Interviewer: The target is the chloroplastic thylakoid lumenal 17.4 kDa protein from Mesangiospermae.

Target sequence: IKDTLMRTKPCTIRVDMPLQSDRLPPLSTDPNRCEAAFVGNTIGQANGVYDKVLDLRFCDFTNDKNNLKGKTLSAALMSGAKFDGADLTEVVMSKAYAVGASFKGTNFTNAVIDRANFGKADLEGAIFKNTVLSGSTFDEANMKDVDFEDTLIGYIDLQKLCRNTSINEDTRLELGCR

Starting minibinder: GVLSDDEKEFINLMLLFAQKKAVKRGLSPEQQKKVLERVRTVLEENRGKGLPPLRVIKDIIDEVAAQ

Co-folded model of the target and the binder:
């Protein structure tokens, strides 16, 4: 059996491996990749091409109150990043890939966070006041003590969110779960 | 300035949010239309400039509601 190298198609495997549709690209080696968040990117250019790809995986923004507020972080890769206690008010995080990221106590007030993936994220105590969440997913996320005041979330996305058992009873009632 | 497809999609989402907020605030259909027209103009003219879109929407709604 030949090794399946990442540079070629696997040609010796009897049964094709499952598609790796959720496989992440290699981690960027740019030494300034975390600080790129302090500049941010744009919603996109013509035909959906972003100016700058933000690879923020494993970056530590714990308690950052000064550098992220109001930034555009469209389609950012955030897996393994820490935003605990950070001020992400007024950010745009459309299509962010935040699987496994930590947002404990993070303030998302007035943020636009549509079509973001928060699967397995730690959102304990996060604040989503006056936030757009349309199309965002929270499968297996820790949502203990999350504040959902005046959020925009579609009915289908709300039903998926309501399946998350970490949401406390008061919050479930406020969201209109069940 | 021609808007990209991503910019159009983003602005349309912002208009949906603005309309829902204006309705919740109790604005008349005429006031809602004024809100939407002003939100579109401000967001288009300031695209890419770090303008906080949901704050812009709130301020416009408050201004129209006070008229």
């Amino acid at each position: 059996i030949k090794d399946t190298l990442m540079r070629t198609k696997p040609c010796t495997i009897r049964v094709d491996m499952p598609l790796q549709s959720d496989r992440l690209p290699p981690l960027s080696t740019d030494p300034n990749r975390c600080e790129a968040a302090f500049v941010g990117n744009t919603i996109g250019q013509a035909n959906g091409v972003y100016d700058k790809v933000l690879d923020l995986r494993f970056c530590d923004f714990t308690n950052d109150k000064n550098n992220l507020k109001g930034k555009t972080l469209s389609a950012a890769l955030m897996s393994g990043a820490k935003f605990d206690g950070a001020d992400l008010t007024e950010v745009v995080m459309s299509k962010a890939y935040a699987v496994g990221a930590s947002f404990k106590g993070t303030n998302f007030t007035n943020a636009v966070i549509d079509r973001a993936n928060f699967g397995k994220a730690d959102l304990e105590g996060a604040i989503f006041k006056n936030t757009v969440l349309s199309g965002s997913t929270f499968d297996e996320a820790n949502m203990k003590d999350v504040d959902f005041e005046d959020t925009l979330i579609g009915y289908i996305d709300l039903q998926k969110l309501c399946r998350n058992t970490s949401i406390n009873e008061d919050t479930r009632l406020e969201l209109g779960c069940r | 300035g021609v808007l990209s497809d991503d910019e159009k999609e983003f602005i349309n989402l912002m208009l949906l949010f603005a309309q829902k907020k204006a309705v919740k605030r109790g604005l008349s259909p005429e006031q809602q239309k004024k809100v939407l027209e002003r939100v579109r103009t401000v967001l288009e003219e300031n695209r890419g400039k770090g303008l906080p879109p949901l704050r812009v929407i709130k301020d416009i709604i408050d201004e129209v509601a006070a008229q």

Designer: Every structure here is modeled, and every verdict on binding is a prediction from that modeled interface, not a measurement.

Interviewer: Round 1 changes the binder from F to P at position 10, F to A at position 17 and R to K at position 55. What happens?

Designer: The variant is much less likely to bind, by the model, so the parent sequence stays. In the parent, F10 rests against target I43, V92 and V112, F17 covers target N130, V132 and L152, and R55 forms a salt bridge with target E90. The variant cannot be placed reliably. Losing both rings probably removes hydrophobic contact, and proline may distort the first helix.

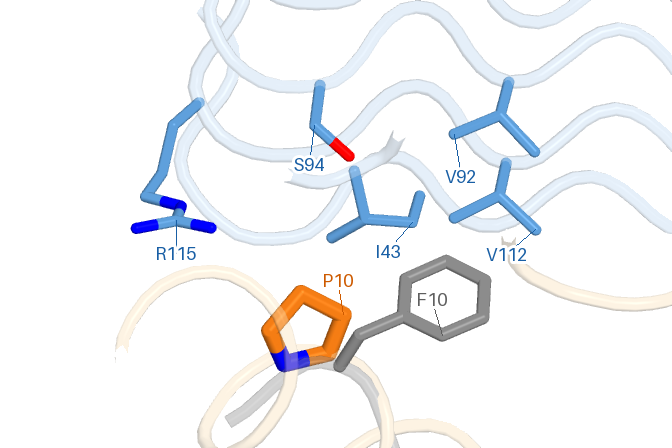
F to P at position 10, overlaid on the parent's pose, with the old side chain gray, the new one orange and target residues including I43, V92 and V112 blue. Here and below, any dashes link polar atoms that lie close in one sampled model; the text goes by what most predictions agree on, which may be fewer bonds.

Interviewer: Round 2 has S to N at position 4 and L to K at position 13. How does it fare?

Designer: The pair is expected to hurt and is dropped. Binder S4 only grazes target A46 and N47, whereas L13 sits against target D114, V132 and S134. No dependable arrangement emerges, but I suspect that partly burying a lysine is costly, even near an aspartate.

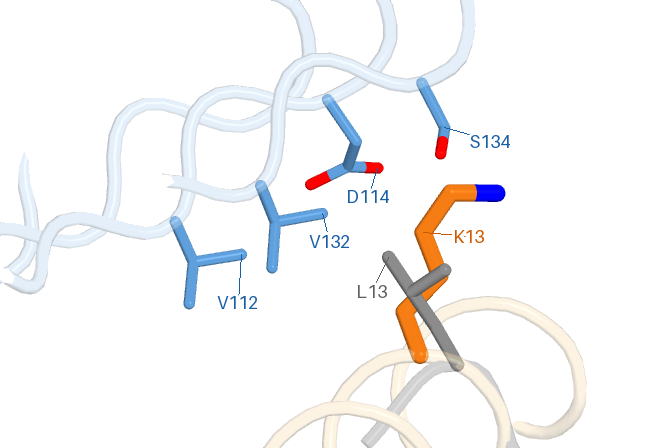
L to K at position 13, with target V112, D114, V132 and S134.

Interviewer: What about round 3, D to L at position 6 and R to N at position 55?

Designer: This is expected to be a weaker binder, so neither is kept. The parent's D6 lies just within reach of target K95, and its R55 pairs with target E90. Both mutations remove a charge that complements the target, a plausible cause, though the new contacts are uncertain.

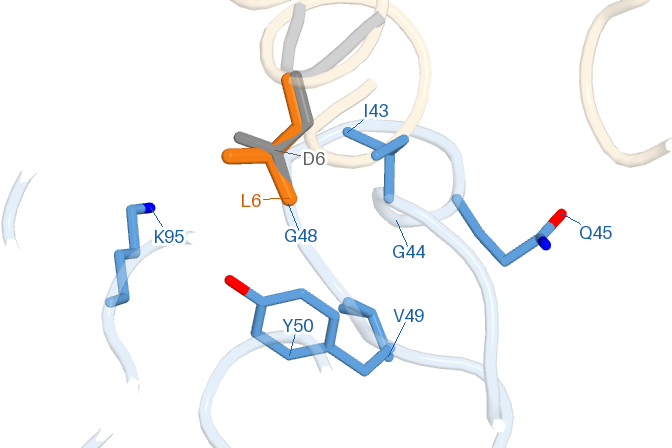
D to L at position 6, overlaid on the parent's pose, with target I43, Q45 and K95.

Interviewer: Round 4 brings M to W at position 14, P to W at position 52 and R to K at position 55.

Designer: By the model, binding becomes far less likely, and the parent sequence stands. Its M14 touches target V112, while its P52 brushes target E90, the partner of binder R55. Two bulky tryptophans may crowd these spots, but without a trustworthy placement I cannot single out a mutation.

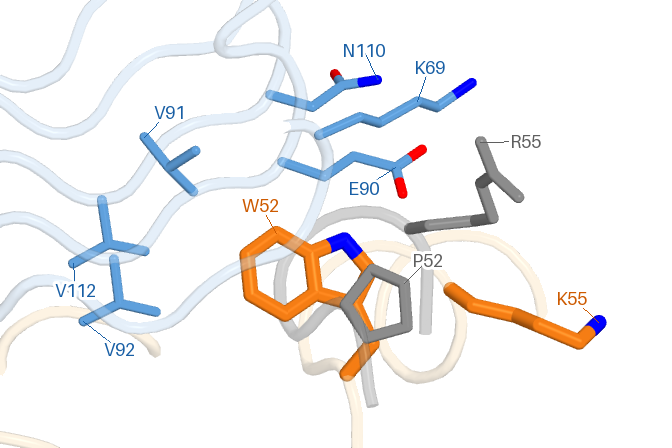
P to W at position 52 and R to K at position 55, with target K69, E90 and V92.

Interviewer: Round 5 combines S to K at position 4, E to R at position 9, F to M at position 10 and F to L at position 17.

Designer: These are expected to hurt badly and are discarded. Binder E9 has a salt bridge to target R115, which arginine would presumably turn into repulsion. Positions 10 and 17 stay hydrophobic but lose the flat rings that lie against the target's valines. Where this variant would sit is unresolved.

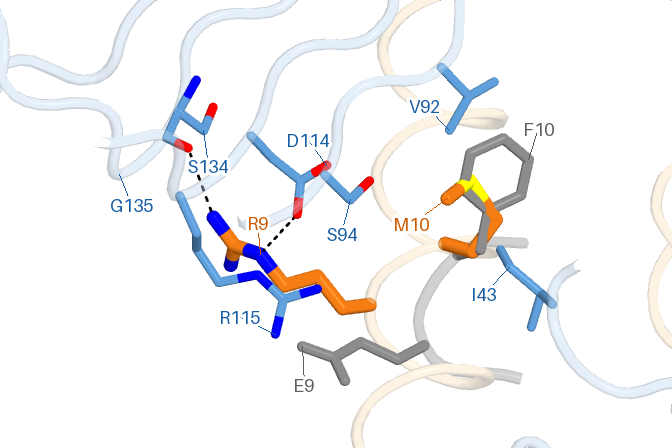
F to M at position 10 and E to R at position 9, with target I43, V92 and R115.

Interviewer: And round 6, K to Q at position 21 with L to M at position 54?

Designer: Predicted binding is about the same, and the parent sequence is retained. Binder K21 hydrogen-bonds to target N130, which Q21 only skims. M54 meets target N110 and V112 just as L54 does, suggesting that a flexible hydrophobic side chain of similar size can substitute.

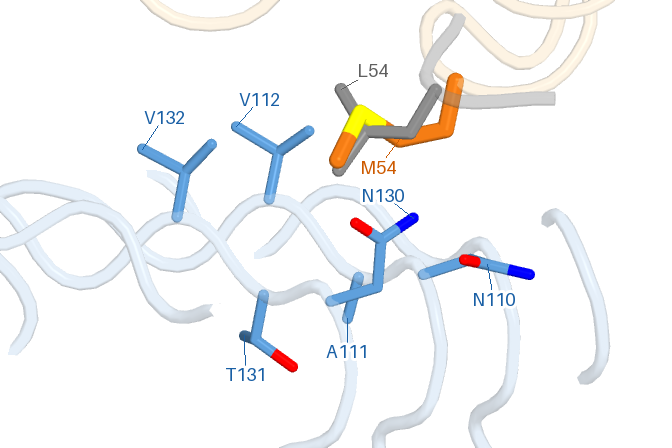
L to M at position 54, with target N110, V112 and V132.

Interviewer: Round 7 pairs F to L at position 10 with K to R at position 21.

Designer: A much weaker binder is expected, so both are dropped. Leucine may be too small to replace the ring against target I43, V92 and V112, and arginine may not reproduce the lysine's hydrogen bond to target N130. The model offers no firm geometry to separate these ideas.

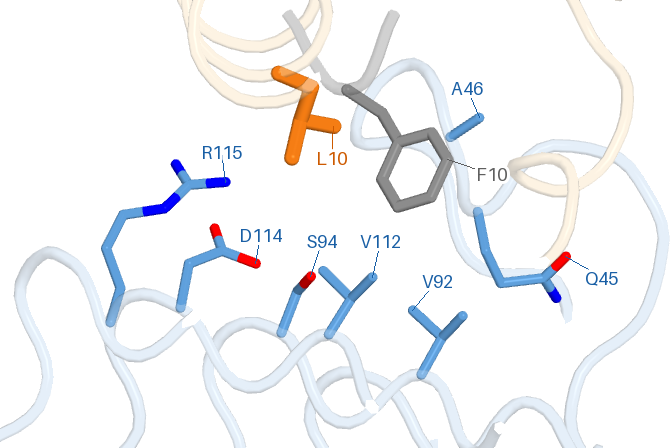
F to L at position 10, with target V92, S94 and V112.

Interviewer: Round 8 pairs F to W at position 10 with V to T at position 42.

Designer: Together they are expected to help, and this becomes the parent sequence. Binder W10 keeps target V112, trades target I43 and V92 for A46, and hydrogen-bonds to target S94 and D114. An aromatic ring with a polar NH plausibly suits this mixed surface. Binder position 42, in the second helix, makes no lasting target contact before or after, though an indirect contribution is possible.

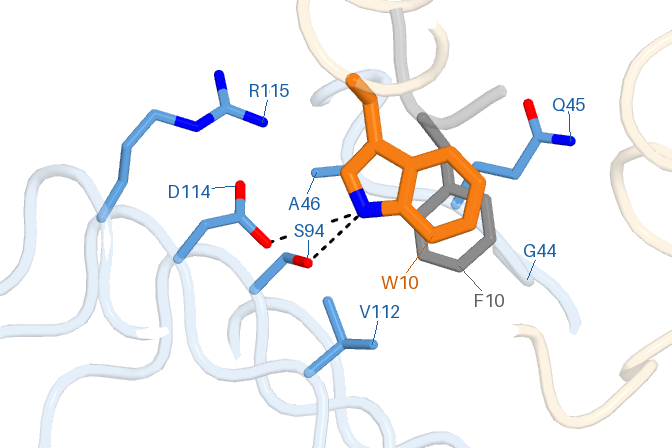
F to W at position 10, with target A46, S94, V112 and D114.

Interviewer: Round 9 makes W to F at position 10, F to Y at position 17 and K to E at position 34. What is the result?

Designer: The design is more likely to bind, by the model, and all three carry forward alongside T42. Binder Y17 keeps the ring's contacts with target V132 and L152 and adds a hydrogen bond to target N130, which may explain the gain. F10 gives up the tryptophan's hydrogen bonds and lies against target V92 and V112, while binder P52 settles onto target E90. Position 34 stays out of steady contact. No mutation's share is isolated.

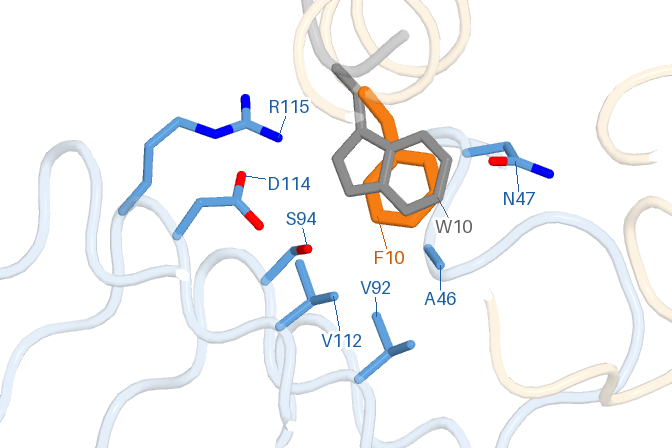
W to F at position 10, with target V92, S94, V112 and D114.

Interviewer: Round 10 has M to L at position 14, G to V at position 48 and L to Y at position 54.

Designer: That set is expected to hurt greatly and is not kept. Binder L54 spans target N110, V112 and V132, but Y54 leaves both valines and lies against E90 and N110. The binder shifts, and its Y17 now bonds to the backbone of target N130 instead. L14 retains target V112, while V48 loses the glycine's faint contact with target T42 and N47. Tyrosine may be too bulky for the leucine's site.

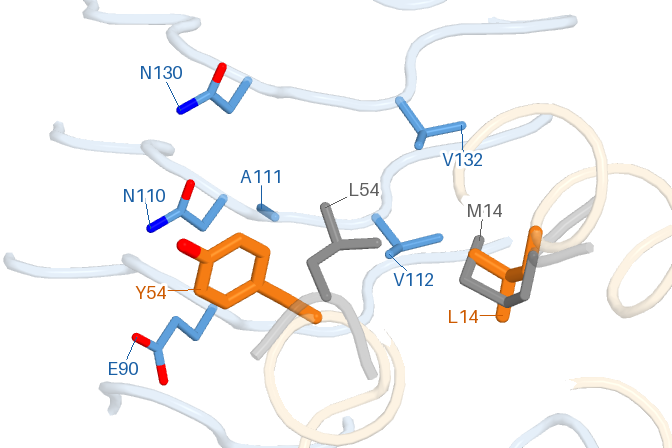
L to Y at position 54 and M to L at position 14, with target E90, N110, V112 and V132.

Interviewer: Round 11 has S to T at position 4, E to M at position 7, G to Y at position 48 and D to E at position 59.

Designer: This is expected to be a stronger binder and takes over as the parent sequence. Where binder E7 only brushes target G44 and N47, M7 leans against the hydrophobic target I43. T4 just reaches target N47, and Y48 and E59 have no steady partners. Binder L13 gains target S134 and yields target V132 to binder M14, while Y17 loses target L152. These exchanges do not clearly explain the gain.

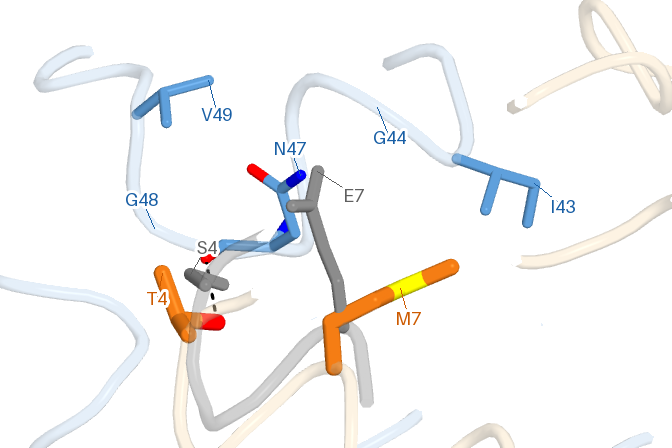
E to M at position 7 and S to T at position 4, with target I43, G44 and N47.

Interviewer: What comes of round 12, with K to E at position 33, R to H at position 47 and L to Y at position 54?

Designer: It is less likely to bind, by the model, so the parent sequence holds. Binder positions 33 and 47 have no stable target contacts either way. Y54 again abandons target V112 and V132 for E90, while binder F10 loses target V112 and binder M14 loses target V132. New hydrogen bonds to the target backbone at N130 and D150 apparently do not compensate. Tyrosine is the likeliest cause.

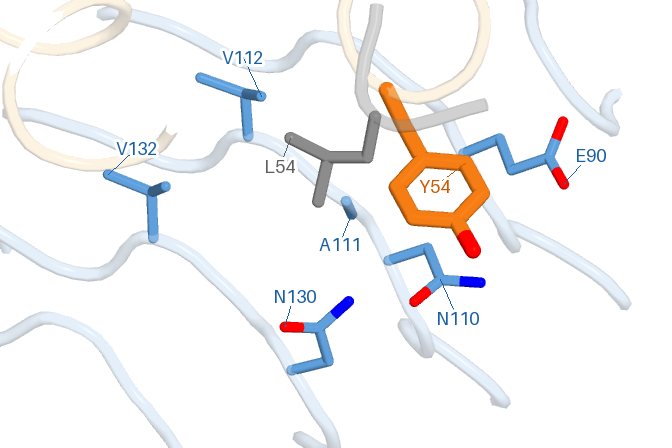
L to Y at position 54, with target E90, N110, V112 and V132.

Interviewer: Round 13 makes D to E at position 6, L to R at position 16, L to S at position 54 and R to M at position 55.

Designer: The expectation is a far weaker binder, and nothing carries over. In this parent, D6 forms salt bridges with target K95 and R115, and L16 grazes target L152. The variant finds no convincing fit. Serine probably leaves the target's valines uncovered, and methionine cannot replace the salt bridge to target E90, so the effect of glutamate is unclear.

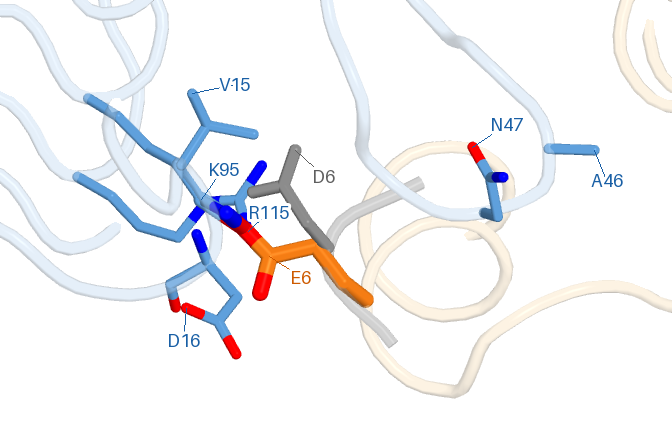
D to E at position 6, with target N47, K95 and R115.

Interviewer: Round 14 brings D to K at position 6, M to E at position 14, K to R at position 21 and P to K at position 52.

Designer: The model makes binding much less likely, leaving the parent sequence in place. The new contacts are unknown, but K6 would face the positive target K95 and R115, and E14 would put a charge against target V112 and V132. Also at risk are binder K21's links to target N130 and D150, and binder P52's contact with target E90.

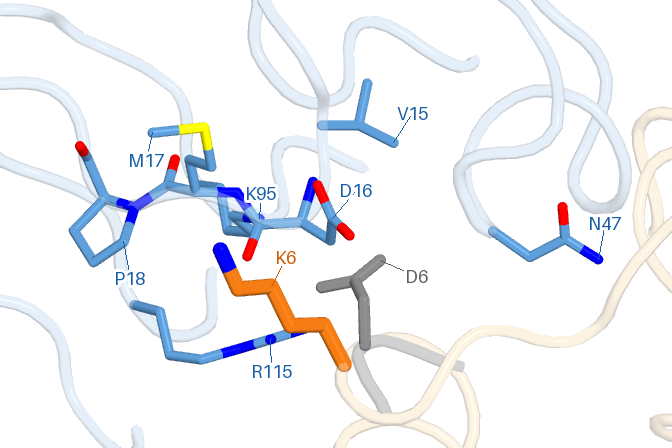
D to K at position 6, overlaid on the parent's pose, with target D16, K95 and R115.

Interviewer: And round 15, D to Q at position 6 with P to H at position 52?

Designer: They are expected to hurt substantially and are discarded. Binder Q6 touches target N47 and hydrogen-bonds to target K95, but the aspartate's salt bridges are gone. H52 stays against target E90 and adds a bond to its backbone. Binder E9 loses target R115, and binder L54 loses target V132. I infer that neutral hydrogen bonds are a poor replacement for the charge pairing.

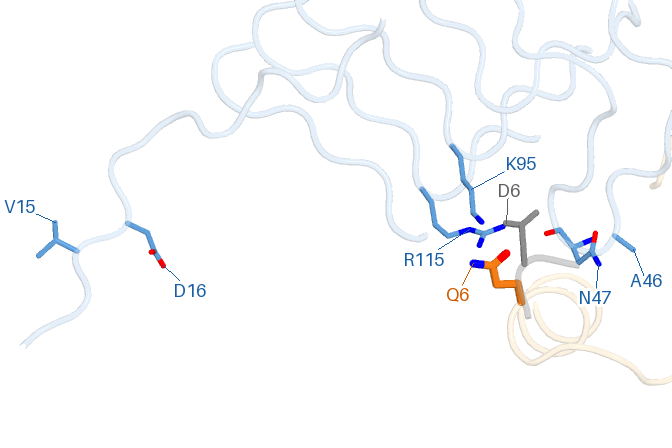
D to Q at position 6, with target N47, K95 and R115.

Interviewer: Round 16 has V to P at position 2, M to E at position 7 and K to E at position 33.

Designer: Expected binding is essentially unchanged, and the parent sequence stays. Binder E7 still reaches target I43 and adds G44, while positions 2 and 33 remain without steady contacts. Nearby contacts reshuffle, with binder F10 gaining target V92 and binder M14 losing target V132. Methionine at position 7 thus seems dispensable, which cautions against crediting it for round 11.

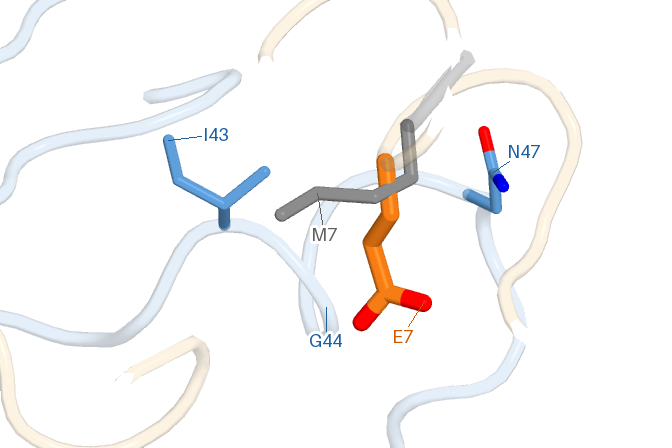
M to E at position 7, with target I43, G44 and N47.

Interviewer: Which design comes out best overall?

Designer: The one from round 11, expected to be a much stronger binder than the start. It differs by carrying T4, M7, Y17, E34, T42, Y48 and E59.

Final sequence: GVLTDDMKEFINLMLLYAQKKAVKRGLSPEQQKEVLERVRTTLEENRYKGLPPLRVIKEIIDEVAAQ

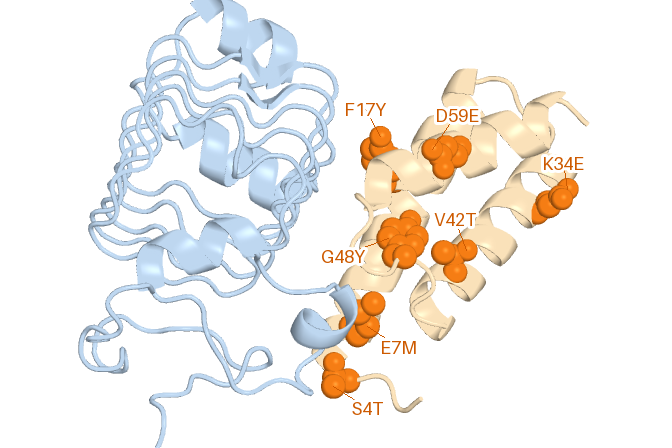
The final complex, with the target pale blue, the binder pale orange and side chains that differ from the start as orange spheres.

Interviewer: What does this target want from a binder?

Designer: The predictions favor hydrophobic cover over target V92, V112 and V132, supplied by the binder's first and third helices. That means an aromatic F or W at position 10, nonpolar L13, M14 and P53, and leucine or perhaps methionine at 54. At 17 they favor a ring, with tyrosine also bonding to target N130.

Around that center they favor complementary charges: binder D6 and E9 near target K95 and R115, binder K20, K21 and K24 near target D150, and binder R55 against target E90.

Since the mutations come in groups, each preference is an inference. Still, the predictions argue against losing the rings at 10 and 17, placing charges at 13 or 14, neutralizing or reversing D6, and putting tyrosine or serine at 54.